Student: The target is an ATP-dependent RNA helicase from Gammaproteobacteria. How does a nanobody grip a site where glycines and hydrophobic side chains lie among charges of both signs?

The target sequence is: MRPARQPLLPLAAEMATLCIDGGKKAKMRPGDILGALTGDIGLDGADIGKINVHPMHVYVAVRQAVAQKACKQLQNGKIKGKSCRVRLLK

The starting nanobody is: QLQLVESGGGLVQAGGSLRLSCTASGSTGDAGWFRQGPGKEREFVAYISSSGGSTYYADSVKGRFTISRDNAKNTLYLQMNSLKSEDTAVYYCAALDLGGYGPWVWGKGTRVTVSS

Here is the predicted structure of the unmutated complex.
Amino acid sequence: MRPARQPLLPLAAEMATLCIDGGKKAKMRPGDILGALTGDIGLDGADIGKINVHPMHVYVAVRQAVAQKACKQLQNGKIKGKSCRVRLLK
Amino acid sequence: QLQLVESGGGLVQAGGSLRLSCTASGSTGDAGWFRQGPGKEREFVAYISSSGGSTYYADSVKGRFTISRDNAKNTLYLQMNSLKSEDTAVYYCAALDLGGYGPWVWGKGTRVTVSS
């Protein structure tokens, strides 16, 4: 059997985390985040992962390859009509 | 690998109703419906937690659309009532694997056309 290169999804599906200020106190919901990323910013939905909404922050997994674009465009855009601080975490 | 297939789209008169279905090849976590109208960006429609205990809607559809799920059948639903011409779009379902952190898996869409 020729050894095939394993798909690297479990090992190399590298995800970065965005931290968005706002959270539940800013009435942010997971759909608002997913919609902004896929709509206004135009990311491929397959590049976006789990969205965790906390009282004052939202954490979003995104593929590493699009993380800086997503961060920069969210910083320059609006979620629920408001500009938001966004940071890319490691 | 999770796959999602939407169905139930079609042509409907304004004021009418349609029920969309989204069948998953396995168990799903959080899920939602999105749509893309002609010449528009994809927009959020409805979101449902993995258990079905939490739902969220875009303002444009609140009171008219209802998202639900039947986890025993791996199926999501979108009941669309009081349809308007602006609801014309391709509707996409999206879901995470149950317990997974991503990425979201998206269906290929089902077309809904609302005529006057």

Tutor: All structures and outcomes here are model predictions, and experiments might show otherwise. Numbering runs sequentially along each chain, with no antibody scheme. At the start, binder Phe34, Trp104 and Trp106 gather around Leu34 in a target helix, while binder Asp30, Leu96 and Tyr101 meet Lys50 on a target strand. Each step mutates the best design so far, and only improvements carry forward.

Student: Is W104G worth pursuing for predicted binding?

Tutor: No, it is predicted to bind far worse. Binder Trp104 packs against target Leu34, Ile48 and Gly49 and hydrogen-bonds to the backbone of the last two. Glycine removes the whole side chain, and no reliable pose emerges.

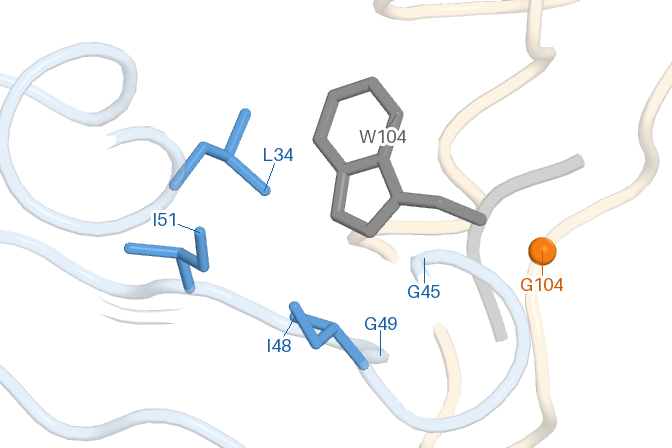
W104G is shown with the old side chain gray, the new residue orange, and target Leu34, Ile48 and Gly49 blue. Dashes in these pictures mark polar contacts in a single prediction; the text counts only contacts that most of the models share.

Student: Is W104Y an improvement or a regression?

Tutor: A predicted regression. Tyrosine is aromatic too, but its smaller ring probably cannot reproduce the indole's fit. The variant's placement is uncertain.

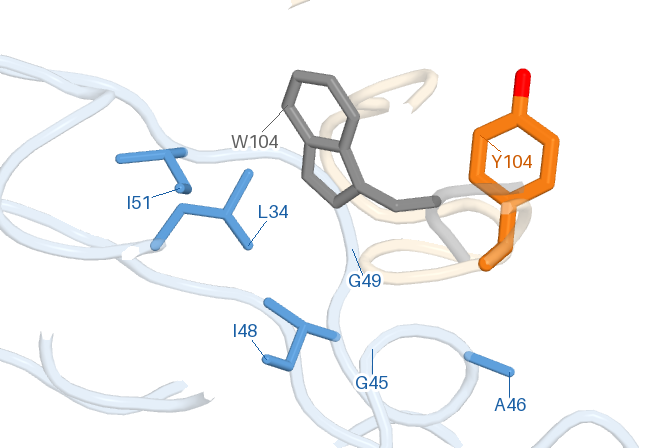
W104Y is laid onto the earlier pose beside target Leu34, Ile48 and Gly49.

Student: Is the D30G version a better binder than the best design so far?

Tutor: No, it is modelled as a poorer one. Glycine cannot make binder Asp30's salt bridge with target Lys50. That may be the cost, though there is no dependable pose to check.

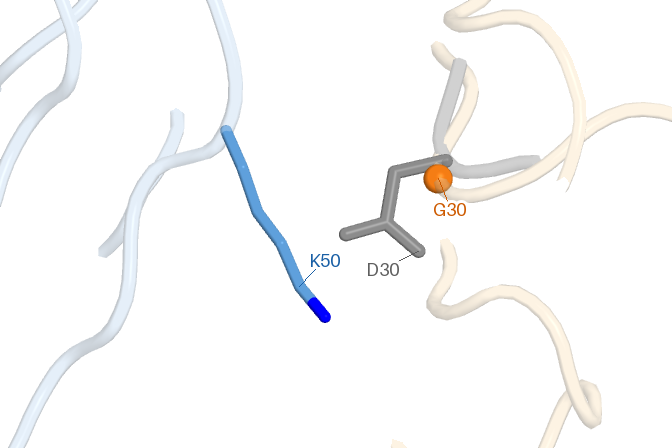
D30G is shown with target Lys50.

Student: After W104T, is the binder expected to attach better?

Tutor: No, it is expected to attach far less well, and its position is unresolved. Short, branched threonine presumably cannot span target Leu34 and Gly49 as tryptophan does.

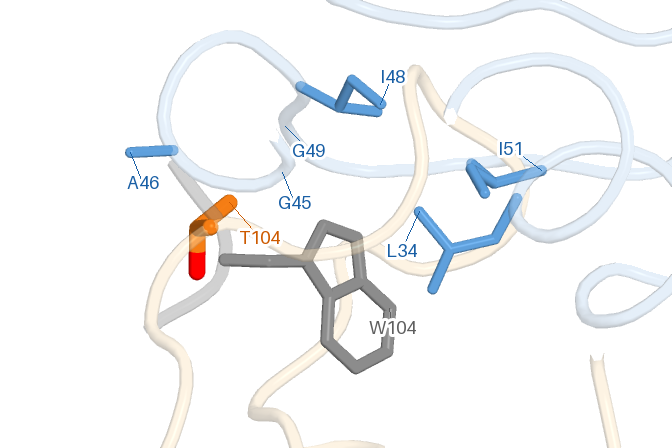
W104T is overlaid on the earlier pose near target Leu34, Ile48 and Gly49.

Student: Following W104E, how does the binder compare?

Tutor: Computed binding is far worse, with no trustworthy pose. Glutamate would bring a charge to target Leu34 and Ile48, which offer little to repay its loss of water.

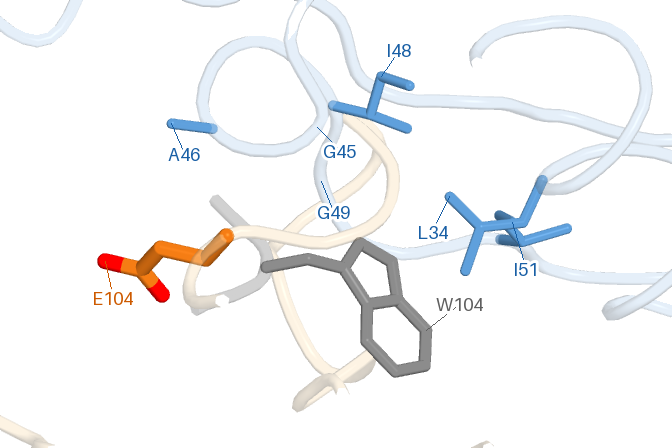
W104E is placed on the earlier pose beside target Leu34, Ile48 and Gly49.

Student: Summarise the consequence of Y56A+Y101T.

Tutor: Reduced predicted binding. The binder loses the ring of Tyr56, which lies against target Arg29 and Pro30, and that of Tyr101, which lies against target Lys50. The new arrangement is unclear, and neither mutation can be blamed alone.

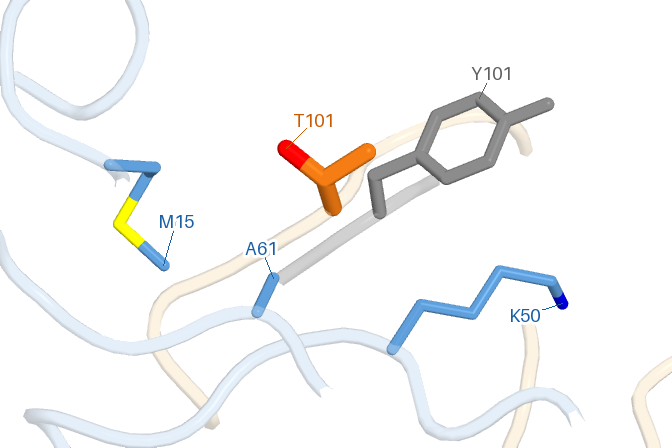
Y101T is shown with target Met15, Lys50 and Ala61.

Student: Is Y56Q worth pursuing?

Tutor: Yes, it is predicted to bind better and becomes the best design so far. Binder Gln56 gives up target Pro30 but still packs against Arg29, and it hydrogen-bonds to Asp32 and the Gly31 backbone. An amide seems to suit this polar patch. The backbone of binder Thr55 also gains a hydrogen bond to target Arg29, while binder Trp106 loses its bond to the target Gly45 backbone.

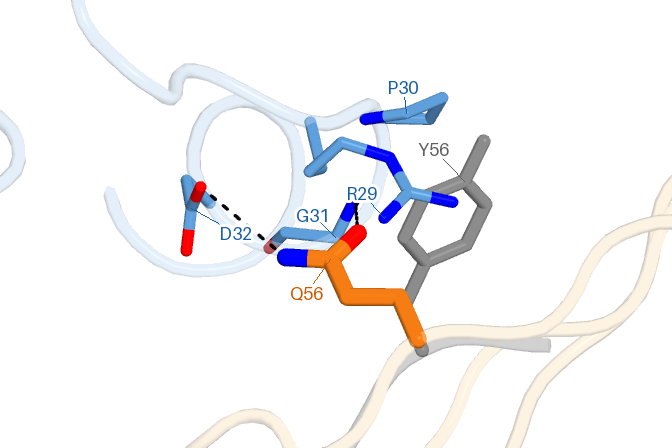
Y56Q is shown with target Arg29, Pro30, Gly31 and Asp32.

Student: Is P103L an improvement or a regression?

Tutor: A predicted improvement, so it is kept. Binder Pro103 touches target Ala46, whereas leucine reaches Met15, a plausible hydrophobic partner. Binder Tyr101 shifts from target Lys50 to Leu9 and Pro10, losing its backbone hydrogen bond. Binder Asp30's salt bridge goes too, so it appears dispensable in this arrangement.

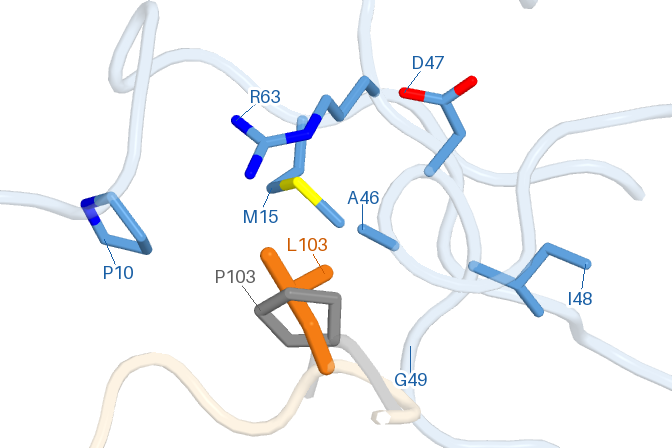
P103L is shown with target Met15, Ala46, Asp47 and Arg63.

Student: Does L96Q+L103D make a better binder?

Tutor: No, a far poorer one in the predictions, without a settled pose. Binder Leu96 rests on target Gly49, and Leu103 on target Met15. Making both polar probably spoils that packing, but their shares cannot be separated.

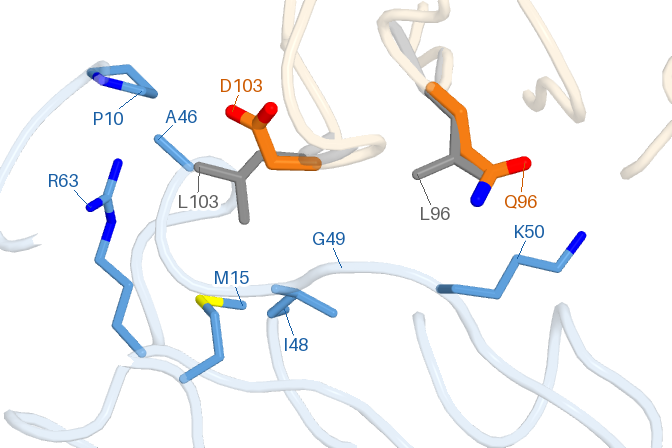
L96Q+L103D is laid onto the earlier pose near target Met15, Gly49 and Lys50.

Student: Does the modelled binder attach better after G102L+W104A?

Tutor: No, modelled attachment is far weaker, and the pose is uncertain. Binder Gly102 only grazes target Ile48, Gly49 and Lys50, whereas Trp104 is closely engaged. Losing the indole could explain it, as earlier steps suggest, though leucine may contribute.

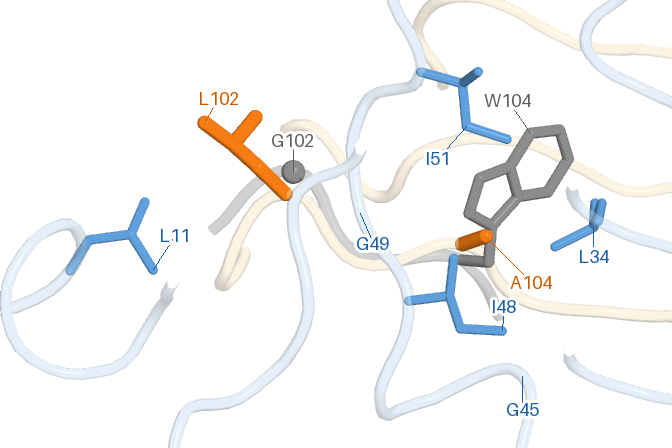
G102L+W104A is shown with target Leu11, Leu34, Ile48 and Gly49.

Student: How does G100P+Y101L compare with the best design so far?

Tutor: It is predicted to bind far better, and both mutations carry forward. Binder Leu101 sits against target Leu11, a hydrophobic pairing that replaces tyrosine's contacts with Leu9 and Pro10. Binder position 100 has no lasting contact before or after, though proline may stiffen the loop. Binder Gln56 adds packing with target Gly31, and Trp106 regains its bond to target Gly45. Neither mutation can take sole credit.

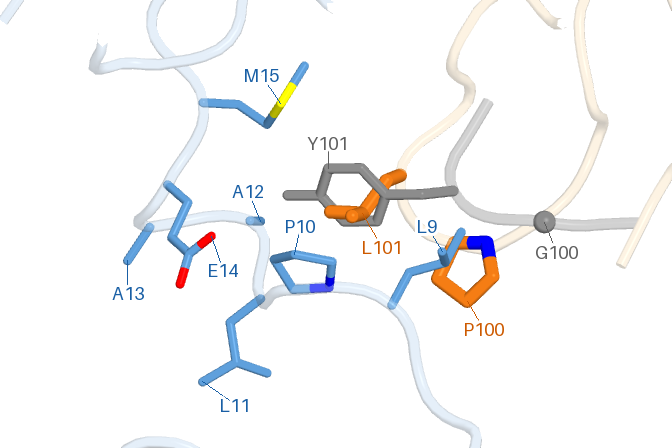
G100P+Y101L is shown with target Leu9, Pro10 and Leu11.

Student: What is the consequence of G102D?

Tutor: Reduced computed binding. Where glycine only brushes the target, binder Asp102 makes a backbone-to-backbone hydrogen bond with target Lys50. However, binder Gln56 loses its packing with target Gly31, and Leu103 with target Arg63. Those losses may outweigh the new bond.

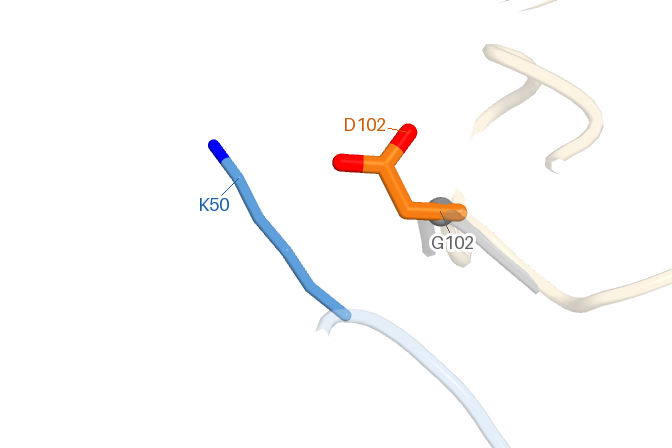
G102D is shown with target Lys50.

Student: Is Q56L worth pursuing?

Tutor: No, predicted binding is far worse. Leucine still meets target Arg29, but loses the Gly31 packing and both hydrogen bonds, to Gly31 and Asp32. Binder Leu96 also leaves target Gly49. This suggests glutamine's polar end matters more than its bulk.

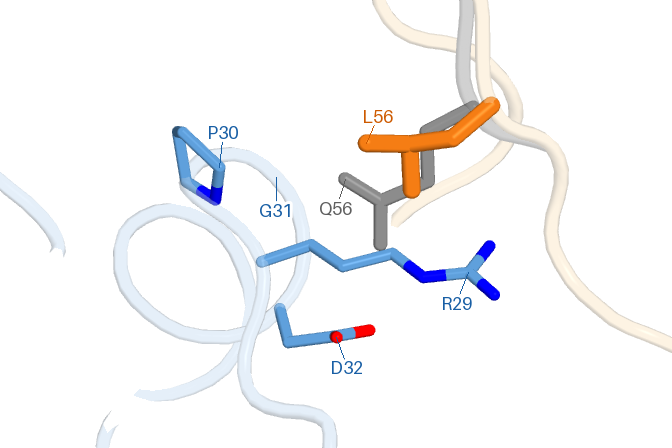
Q56L is shown with target Arg29, Gly31 and Asp32.

Student: Is L103V an improvement or a regression?

Tutor: A predicted regression. In the best design so far, binder Leu103 reaches target Met15, Asp47 and Arg63. Valine meets Ala46 and Ile48 instead, so reach seems to matter alongside hydrophobicity. Binder Gln56's packing with target Gly31 and Trp106's bond to target Gly45 also disappear.

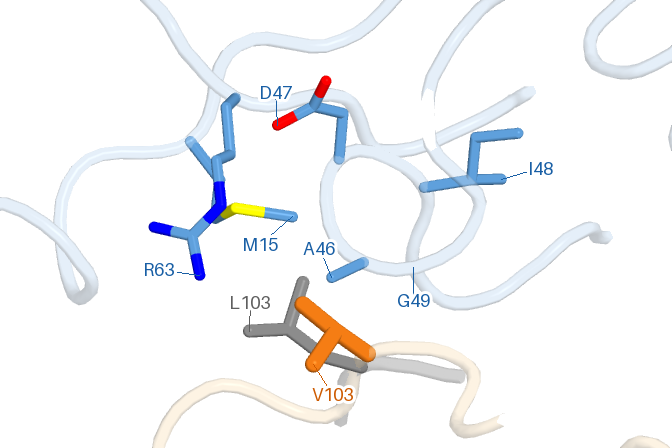
L103V is shown with target Met15, Ala46, Ile48 and Arg63.

Student: Is the L96F+L103N version the better binder?

Tutor: No, it is computed to be poorer. Binder Phe96 keeps leucine's contacts with target Gly49 and Lys50, but Asn103 retreats to target Ala46. Binder Trp104 trades packing against target Gly49 for packing and a backbone hydrogen bond with Gly45, while binder Trp106 loses its bond there. The lost reach at 103 is a plausible cause, though this step does not isolate it.

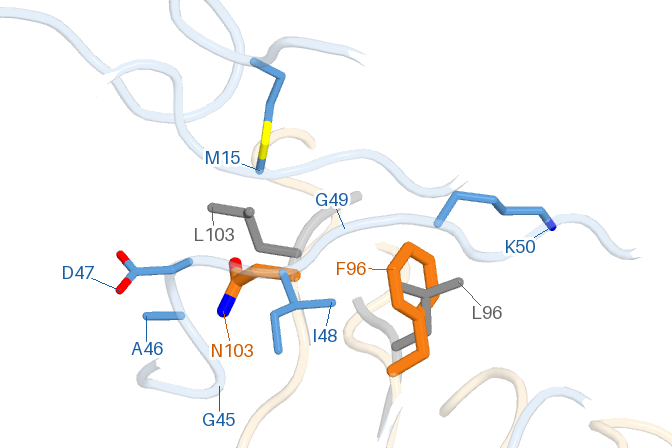
L96F+L103N is shown with target Met15, Ala46, Gly49 and Lys50.

Student: After L96V+L101N, is attachment expected to improve?

Tutor: No, it is expected to be far weaker. Binder Val96 has no steady contact where leucine meets target Gly49 and Lys50, and Asn101 lies against target Met15 instead of Leu11. Binder Tyr47 and Gln56 both lose packing with target Gly31. Either mutation could be loosening the wider interface.

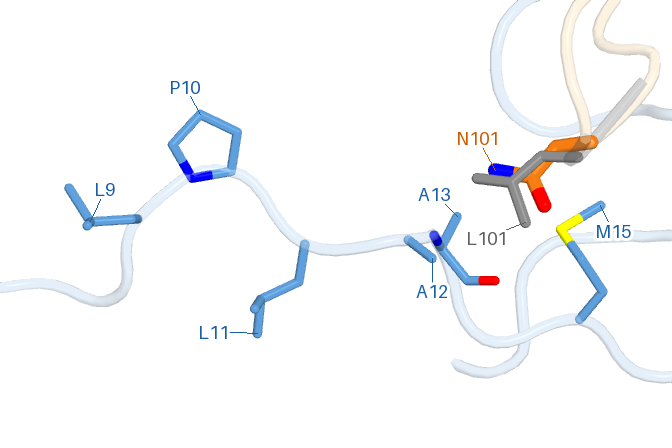
L101N is shown with target Leu11 and Met15.

Student: Following Q56D+L103E, how does the binder compare?

Tutor: Its predicted binding is far worse, and it finds no convincing pose. Binder Gln56 contacts target Asp32, and Leu103 contacts target Asp47, so each mutation could set an acid beside another acid. Repulsion is a reasonable guess.

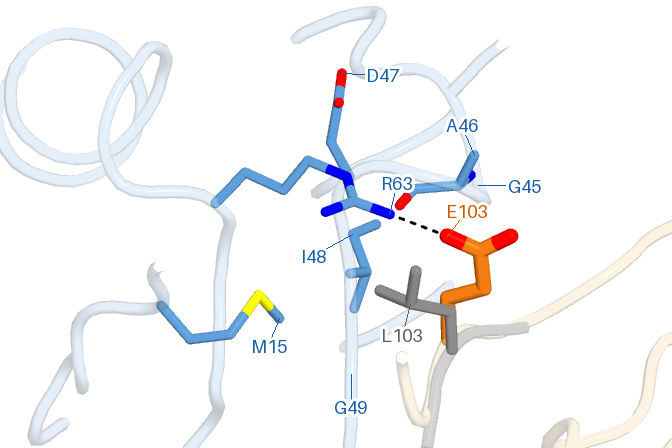
L103E is shown with target Met15, Asp47 and Arg63.

Student: Summarise the consequence of W104M.

Tutor: Greatly reduced predicted binding. Methionine keeps the packing and backbone hydrogen bond with target Ile48, but loses Leu34 and Gly49. Binder Tyr47 and Gln56 stop packing against target Gly31, and Gln56 loses its bond to target Asp32. Binder Asp30's salt bridge with target Lys50 returns without making up the difference. A flexible hydrophobic chain apparently cannot replace the broad indole and its hydrogen-bond donor.

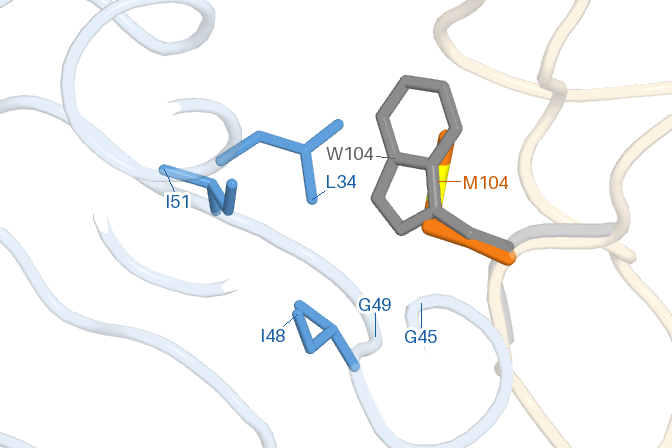
W104M is shown with target Leu34, Ile48 and Gly49.

Student: Is L96I+L103D worth pursuing?

Tutor: No, it is predicted to bind far worse, with no reliable placement. Binder Asp103 would replace leucine's packing with a charge near target Met15 and Asp47. That seems the harsher change, but Ile96 may also fit target Gly49 and Lys50 less well.

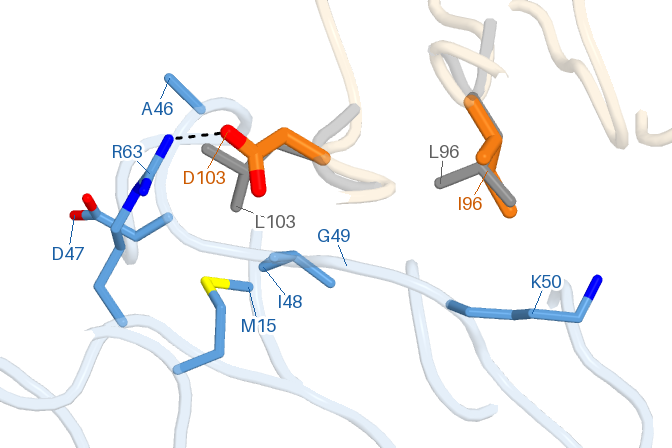
L96I+L103D is shown with target Met15, Asp47, Gly49 and Lys50.

Student: Which design comes out best overall?

Tutor: The one carrying Y56Q+G100P+Y101L+P103L. It is predicted to bind far better than the start, and its interface is modelled with confidence.

Its sequence is: QLQLVESGGGLVQAGGSLRLSCTASGSTGDAGWFRQGPGKEREFVAYISSSGGSTQYADSVKGRFTISRDNAKNTLYLQMNSLKSEDTAVYYCAALDLGPLGLWVWGKGTRVTVSS

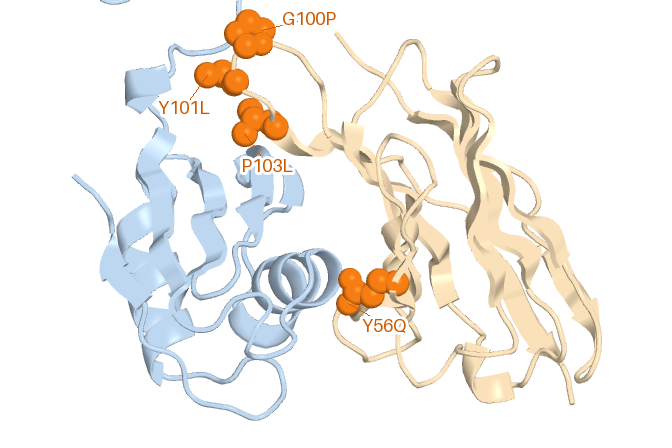
The final complex shows the target in pale blue and the binder in pale orange, with side chains that differ from the start as orange spheres.

Student: What does this target want from a binder?

Tutor: The predictions favor tryptophan at binder position 104, covering target Leu34, Ile48 and Gly49 and bonding to the backbone there. Binder Phe34 and Trp106 join it around Leu34, while binder Phe44 and Tyr47 cover target Gly31. At binder position 56 they favor glutamine, whose neutral amide can bond with target Gly31 and Asp32.

They also favor binder leucines at 96, against target Gly49 and Lys50, at 101, against target Leu11, and at 103, reaching target Met15, Asp47 and Arg63. The evidence for Leu96, Leu101 and the accompanying Pro100 comes only from paired mutations.

The predictions argue against replacing binder Trp104, removing the polar end of Gln56, shortening Leu103 or putting aspartate at 102. Every pair that places an acid at 103 also fares far worse.